Interviewer: A glutamine on a helix of our target, the SecY interacting protein Syd from Alteromonadaceae, meets two light-chain loops of the starting antibody Fv.

The target is: MSVQIDDALKQFFTLKQDNQQWVEYDCEWTSPCVNKVDEAQGLCSWQPIQREQSVNLDNINQALSLELHPDVVAFYCSFFAPTLDAEFAGNQLNLIQAWNAQDFTILQENIIGHLLMKQKLKQAPTVFIAATDDDQYIISVDNQTGAVMLEMVGRNPQRQLADSLASFILQLS

The starting design is: VH: QVQLQESGPGLVKPSETLSLTCTVSGFSISNAFLHWVRQAPGKGLEWLGVIYGDVYENYNTPFTSRLTISVDTSKNQFSLKLSSVTAADTAVYYCARGRIVYLDHWGQGTLVTVSS VL: EIVLTQSPDFQSVTPKEKVTITCRASQSVKNYLHWYQQKPDQSPKLLIKHASELESGIPSRFSGSGSGTDFTLTINSLEAEDAATYYCQQNNNMRITFGQGTKLEIK

Folding the sequences together gives this model.
């Protein structure tokens, strides 16, 4: 049962907005998410922008002749939003989201690049969802099971962090 | 502003290796899908292959034994080598940037003639 | 391999006319069908992506439609500068094929 990746994301965004976390602002890389701009600090407030239901990652499926896990599709296609700092079980991470339409295109290319690397290394497909403070590690979704994994770049995932992406997101602080 | 520019010899003798370079600007070559396409005089477009960093390359089937595409990130260039050329390899050669499933920016093209 | 067949191969056209070009795929490509314009002695230029999405900077007289195997490029009210060769293109499993091209000339 796909609960509601968009509902989990809304809860996470509300948490981050309540903490009044502003993000970096670049006038040459703007977004429909931008709310108030503080040019002196190079920061902006933001709001998530819900995208149309027709938004999908089918380009990736077509390019690689595979099917992405539905939770991954919902995670990247439900909103435009900034990439935001978070914690999971006391560990720092940056939860990845597409900032604008151009960023969404680049994100798709990076996902394809990651999947091609997994294929070259004969590893099962995963899709990244967060960066960690150690550049050797990412947080990913196992494309077959939907489980959230701690993954050393270039290797099969080492440890399961959550049974599902929705459960993982709901545990972020 | 994204730009791609082909360069290399315009004349290559039969049986030799055709070698071309594409110099790019306005984007990072290490995170880009980079293509070669050619067009024989009076004919249509023919896709040759794609490269993505040092991770992935794929070639059109007729060229798999003769074609190599490579990237030099330090020079912001990628290249094409086509061995054992014949007159059938005479064409305008284009480099292009891929956006997942389509090609959004193309070089101006360079004519390569295979003749003795 | 996915073969794209365009019709017609050649068409002589009059300015202000509506022009229709077709592309047929040998198997479904869903909406992953793209159109390029190549003017004489120039490189191809992307016109339409994903069957119907107009690329930035392309005049609104160009439109695309279709899905699956049958696709259409339409030029509403042809301009003289639209004399060019038009190609459809698909990408499946990182392999690209082009249609054979449709050449439009001004009468």
């Amino acid at each position: 049962m796909s609960v509601q990746i968009d509902d989990a994301l809304k809860q996470f965004f509300t948490l981050k907005q309540d903490n009044q976390q502003w993000v970096e602002y670049d006038c040459e890389w703007t977004s429909p998410c931008v709310n108030k701009v503080d040019e002196a600090q190079g920061l902006c407030s933001w709001q998530p922008i819900q995208r149309e239901q027709s938004v999908n990652l089918d380009n990736i499926n077509q390019a690689l002749s595979l099917e992405l896990h539905p939770d991954v599709v919902a995670f990247y296609c439900s909103f435009f939003a900034p990439t935001l700092d978070a914690e999971f079980a006391g560990n720092q991470l940056n939860l990845i989201q597409a900032w604008n339409a151009q960023d969404f295109t680049i994100l798709q290319e990076n996902i394809i690049g990651h999947l091609l690397m997994k294929q070259k290394l004969k590893q099962a497909p995963t899709v990244f969802i967060a960066a960690t403070d150690d550049d050797q590690y990412i947080i990913s979704v196992d494309n077959q099971t939907g489980a959230v994994m701690l993954e050393m770049v270039g290797r099969n995932p080492q440890r399961q962090l959550a049974d599902s992406l929705a459960s993982f997101i709901l545990q972020l602080s | 502003q994204v730009q791609l520019q082909e360069s290399g010899p315009g004349l290559v003798k039969p049986s030799e290796t055709l070698s071309l370079t594409c110099t790019v600007s306005g984007f990072s070559i290490s995170n880009a899908f980079l293509h070669w396409v050619r067009q024989a005089p009076g004919k249509g477009l023919e896709w040759l292959g794609v490269i993505y960093g040092d991770v992935y390359e794929n070639y059109n089937t007729p060229f798999t034994s003769r074609l190599t595409i490579s990237v030099d990130t330090s020079k912001n260039q990628f290249s094409l080598k086509l061995s054992s050329v014949t007159a059938a390899d005479t064409a305008v050669y284009y480099c292009a940037r891929g956006r997942i499933v389509y090609l959004d920016h193309w070089g101006q093209g360079t004519l390569v003639t295979v003749s003795s | 391999e996915i073969v794209l067949t365009q019709s017609p191969d050649f068409q002589s056209v009059t300015p202000k006319e509506k022009v229709t070009i077709t592309c047929r795929a040998s198997q479904s490509v869903k909406n992953y069908l793209h159109w390029y314009q190549q003017k004489p002695d120039q490189s191809p230029k992307l016109l339409i992506k994903h069957a119907s999405e107009l690329e930035s900077g392309i005049p609104s007289r160009f439109s695309g439609s279709g899905s699956g195997t049958d696709f259409t490029l339409t030029i509403n009210s042809l301009e003289a500068e639209d004399a060019a060769t038009y190609y459809c293109q698909q990408n499946n499993n990182m392999r690209i094929t082009f249609g054979q091209g449709t050449k439009l000339e001004i009468k």

How should we read the comparisons?

Designer: Structures and binding outcomes alike are computed, with no experiment behind them. Numbering runs sequentially along each chain.

Interviewer: Heavy-chain V55, in CDR-H2, rests against target L116 and M117. Would V55I strengthen the grip?

Designer: No, predicted binding stays roughly where it was. Isoleucine touches the same pair, so its extra carbon seems to add little. Valine stays.

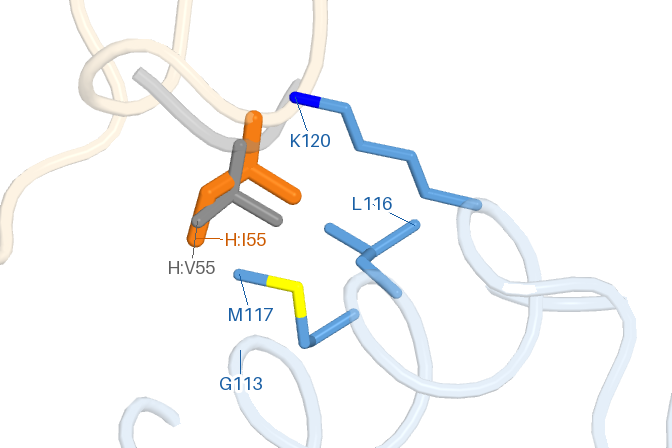
Heavy-chain V55I near target L116 and M117, with the old side chain gray, the new one orange and target residues blue. These views use one predicted model apiece and draw its polar contacts as dashes; some don't hold up in repeat predictions, and the text doesn't count them.

Interviewer: Heavy-chain I100, in CDR-H3, nestles among target N59, Q108, E109 and I112. How does I100H compare with the best design so far?

Designer: Its predicted affinity falls far short. No reliable bound structure emerges, so I can only infer that a flat, polar ring is a poor substitute for a branched hydrocarbon here.

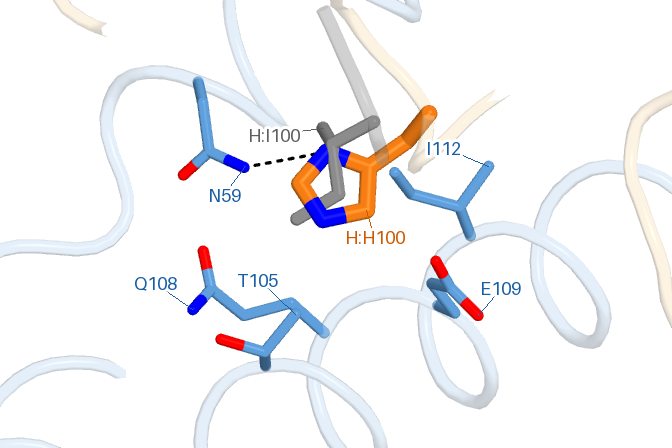
Heavy-chain I100H beside target N59, Q108, E109 and I112.

Interviewer: Back to heavy-chain V55 and its contacts with target L116 and M117. True or false: V55N binds less tightly.

Designer: True, far less tightly in the prediction, and its placement is uncertain. Since valine and isoleucine both serve, this oily patch probably disfavors an amide that must shed water without gaining a partner.

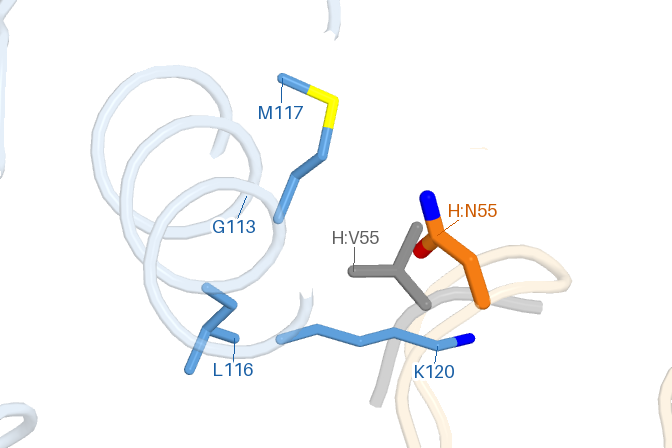
Heavy-chain V55N beside target G113, L116, M117 and K120.

Interviewer: Heavy-chain I100W replaces the isoleucine lying against target N59, Q108, E109 and I112. Which way does binding move?

Designer: Sharply downward, as modelled, with no dependable arrangement to inspect. Tryptophan is hydrophobic, yet like histidine it fares badly, which suggests that size and shape matter here.

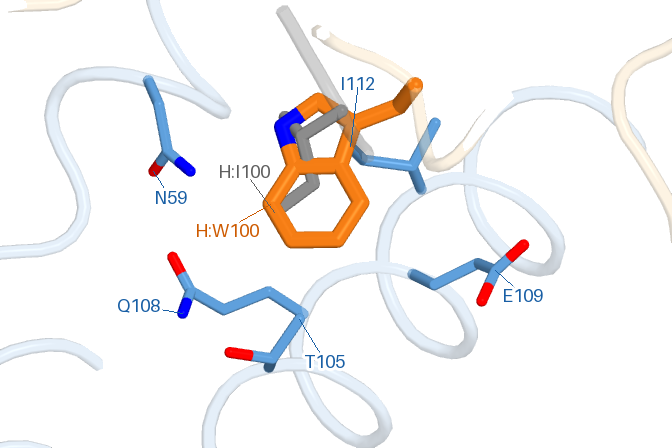
Heavy-chain I100W beside target N59, Q108, E109 and I112.

Interviewer: Light-chain Y32, in CDR-L1, touches target D58 and Q62 and hydrogen-bonds to the D58 backbone. Is Y32F affinity-enhancing, reducing or neutral?

Designer: Affinity-enhancing, by prediction. The hydrogen bond goes, as does heavy-chain R99's packing against target E109, but the ring now covers target N59 as well as D58 and Q62. Without its hydroxyl, it may settle more comfortably against the helix. This candidate becomes the best design so far.

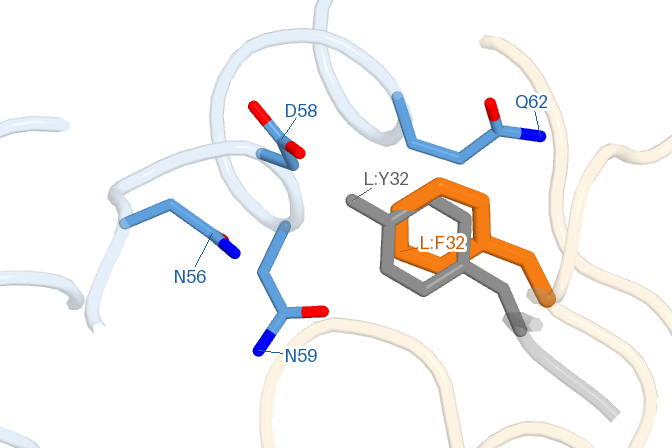
Light-chain Y32F beside target D58, N59 and Q62.

Interviewer: Heavy-chain V101, in CDR-H3, leans on target N59 and Q62. Would V101N hurt the grip?

Designer: Yes, it is expected to weaken binding. Asparagine bonds to the target's N59 backbone but gives up valine's packing, and light-chain H50 and N91 lose their hydrogen bonds to target N59 and Q62. One new bond apparently cannot repay that disruption.

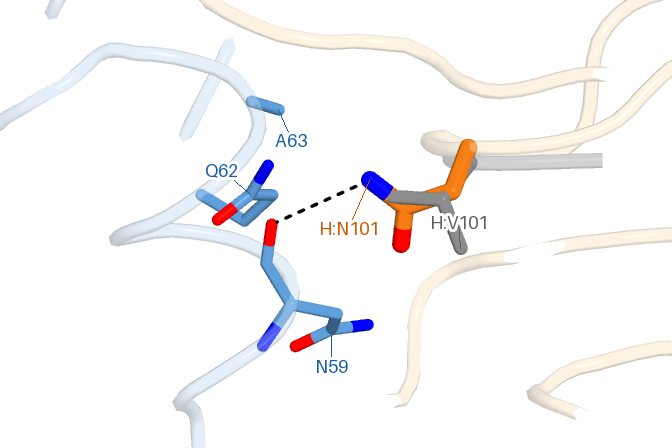
Heavy-chain V101N beside target N59, Q62 and A63.

Interviewer: Light-chain M94, in CDR-L3, touches target A63 and shares a backbone hydrogen bond with it. Would M94I strengthen binding?

Designer: No, it weakens the predicted grip. Isoleucine keeps both interactions and also reaches target L116, so the contacts don't explain the loss. Methionine's flexible, unbranched chain may simply fit better.

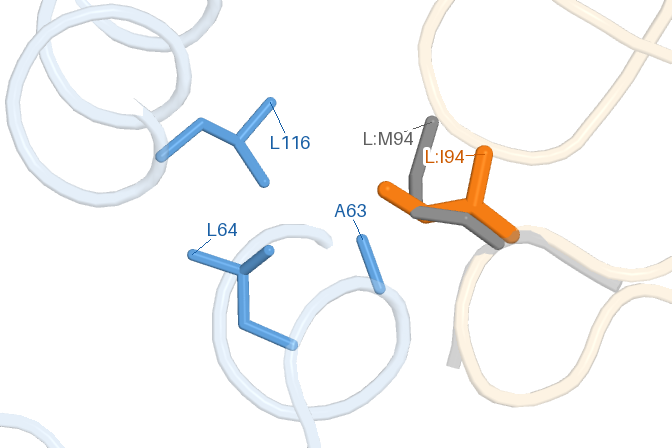
Light-chain M94I beside target A63, L64 and L116.

Interviewer: Heavy-chain D54, in CDR-H2, hydrogen-bonds through its backbone to target K120. How does D54S compare with the best design so far?

Designer: It matches it closely in computed affinity. Serine makes the same backbone bond, which suggests that the negative charge contributes little. The swap is not kept.

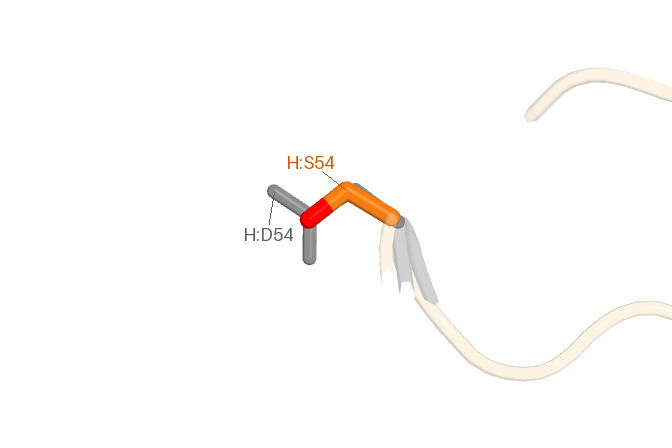
Heavy-chain D54S, with no target residue near enough to be drawn.

Interviewer: Light-chain H50, in CDR-L2, hydrogen-bonds to target N59. True or false: H50Q binds less tightly.

Designer: False; predicted binding is roughly equal. Glutamine only grazes target N59, so that bond looks dispensable. Histidine stays.

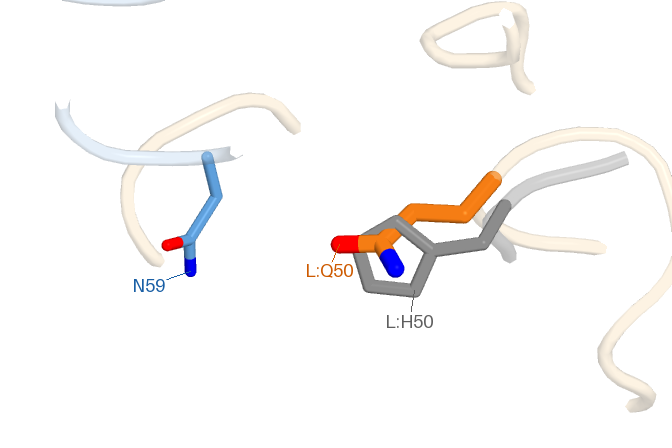
Light-chain H50Q beside target N59.

Interviewer: Light-chain N93, in CDR-L3, pairs backbone to backbone with target Q62 and touches S65. In which direction does N93D move binding?

Designer: Neither way, as modelled. The backbone bond survives and the contact with target S65 goes, while light-chain N92 gains a bond to target Q62. The main chain seems to do the work here, and asparagine remains.

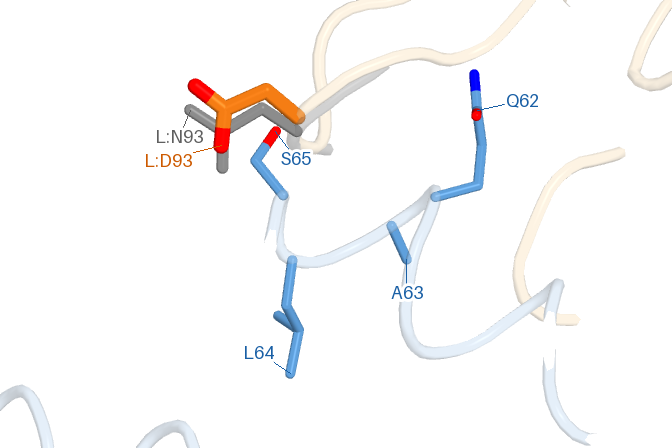
Light-chain N93D beside target Q62, A63, L64 and S65.

Interviewer: Heavy-chain F33, in CDR-H1, lies against target I112 and L116. How would you categorise F33H?

Designer: Strongly affinity-reducing in the prediction, which yields no trustworthy complex. Histidine retains a ring, but a smaller, more polar one, probably a poor partner for two aliphatic side chains.

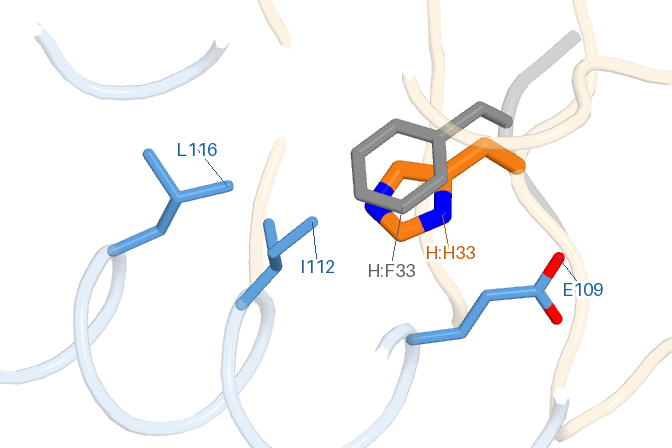
Heavy-chain F33H beside target E109, I112 and L116.

Interviewer: Light-chain F32 covers target D58, N59 and Q62. Would F32R hurt the grip?

Designer: Yes, modelled binding weakens. Arginine hydrogen-bonds to all three, but target Q62 loses its contact with heavy-chain V101 and its bond to light-chain N91. Tyrosine and arginine both offer hydrogen bonds and both trail phenylalanine, so plain nonpolar cover appears to suit this spot.

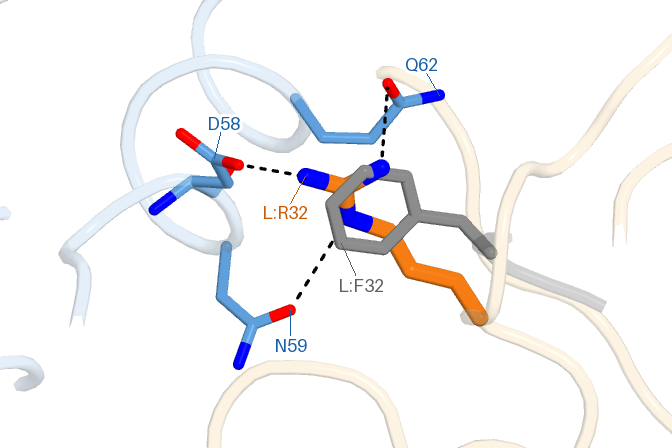
Light-chain F32R beside target D58, N59 and Q62.

Interviewer: Light-chain N91, in CDR-L3, bonds to target Q62 through its own backbone. Would N91L strengthen the grip?

Designer: Yes, it strengthens predicted binding. Leucine keeps that bond and adds contact with target A63, while light-chain M94 now reaches target L64. The gain plausibly comes from burying more nonpolar surface. The swap joins light-chain Y32F in the best design so far.

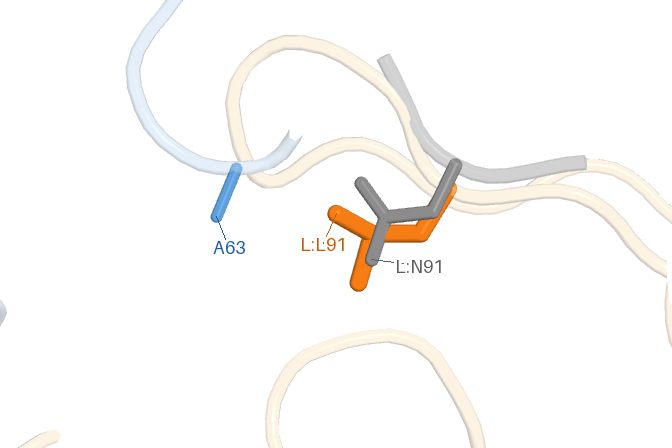
Light-chain N91L beside target A63.

Interviewer: Light-chain V29, in CDR-L1, only brushes target Q62. How does the V29I candidate compare?

Designer: Its expected affinity is about that of the best design so far. Isoleucine makes no lasting target contact, so the position seems peripheral, and valine stays.

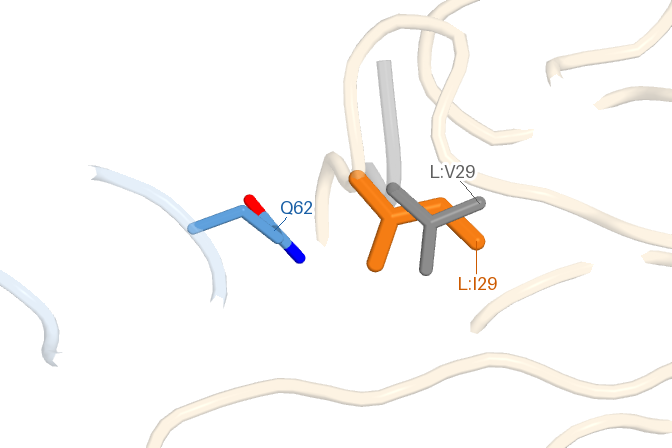
Light-chain V29I beside target Q62.

Interviewer: Heavy-chain Y52, in CDR-H2, sits over target G113. True or false: Y52R binds less tightly.

Designer: False; computed binding is about equal. Arginine still covers target G113 and bonds to N110. The backbone bond to target K120 passes from heavy-chain D54 to V55, which loses touch with target L116. Gains and losses may cancel, and tyrosine is retained.

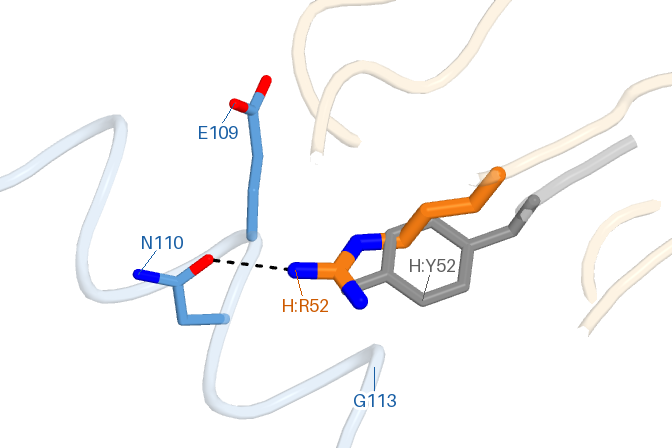
Heavy-chain Y52R beside target E109, N110 and G113.

Interviewer: Heavy-chain G98, in CDR-H3, scarcely reaches target E109. Which way does G98L move binding?

Designer: Upward: predicted binding improves, and the swap is kept. Leucine itself hardly touches the target either. However, heavy-chain I100 gains a bond from its backbone to target E109 and trades contact with target I112 for T105. Replacing a flexible glycine may reshape or steady the loop.

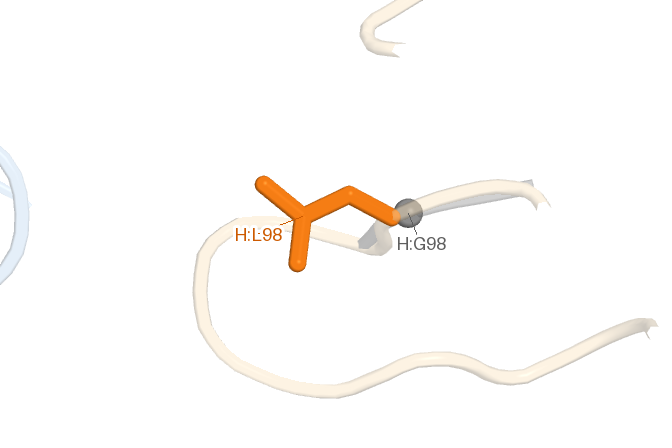
Heavy-chain G98L, with no target residue near enough to be drawn.

Interviewer: Which candidate is best overall?

Designer: The one combining heavy-chain G98L with light-chain Y32F/N91L. It is predicted to bind far better than the start, with a confidently modelled interface.

Its sequence is: VH: QVQLQESGPGLVKPSETLSLTCTVSGFSISNAFLHWVRQAPGKGLEWLGVIYGDVYENYNTPFTSRLTISVDTSKNQFSLKLSSVTAADTAVYYCARLRIVYLDHWGQGTLVTVSS VL: EIVLTQSPDFQSVTPKEKVTITCRASQSVKNFLHWYQQKPDQSPKLLIKHASELESGIPSRFSGSGSGTDFTLTINSLEAEDAATYYCQQLNNMRITFGQGTKLEIK

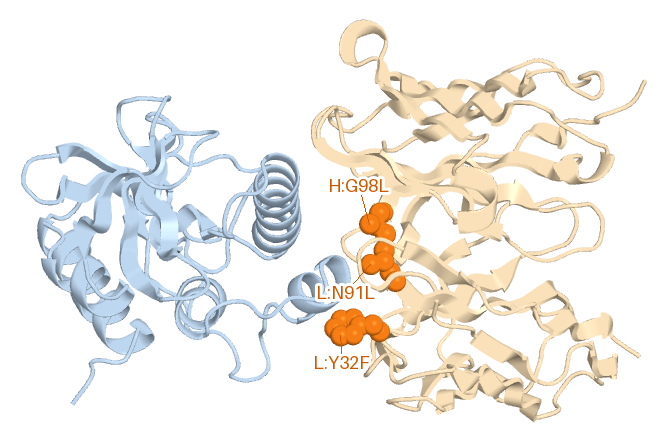
The whole final complex, with the target pale blue, the binder pale orange and the side chains from heavy-chain G98L and light-chain Y32F/N91L as orange spheres.

Interviewer: What does this target want from a binder?

Designer: The predictions favor well-fitted nonpolar side chains against its helices. Target I112, L116 and M117 prefer phenylalanine at heavy-chain 33 and valine or isoleucine at heavy-chain 55. In the heavy-chain CDR-H3, the preference is for isoleucine at 100 and valine at 101, both meeting target N59, with leucine at 98 probably supporting the loop.

Around target Q62 and A63, they favor phenylalanine at light-chain 32, leucine at 91 and methionine at 94, with the CDR-L3 backbone supplying hydrogen bonds. Heavy-chain 52 and 54 and light-chain 29, 50 and 93 each tolerate the one alternative tried.

They argue most strongly against polar replacements at heavy-chain 33 and 55 and aromatic rings at heavy-chain 100. They also discourage trading a nonpolar side chain for extra hydrogen bonds at heavy-chain 101 or light-chain 32, even though the target surface there is polar.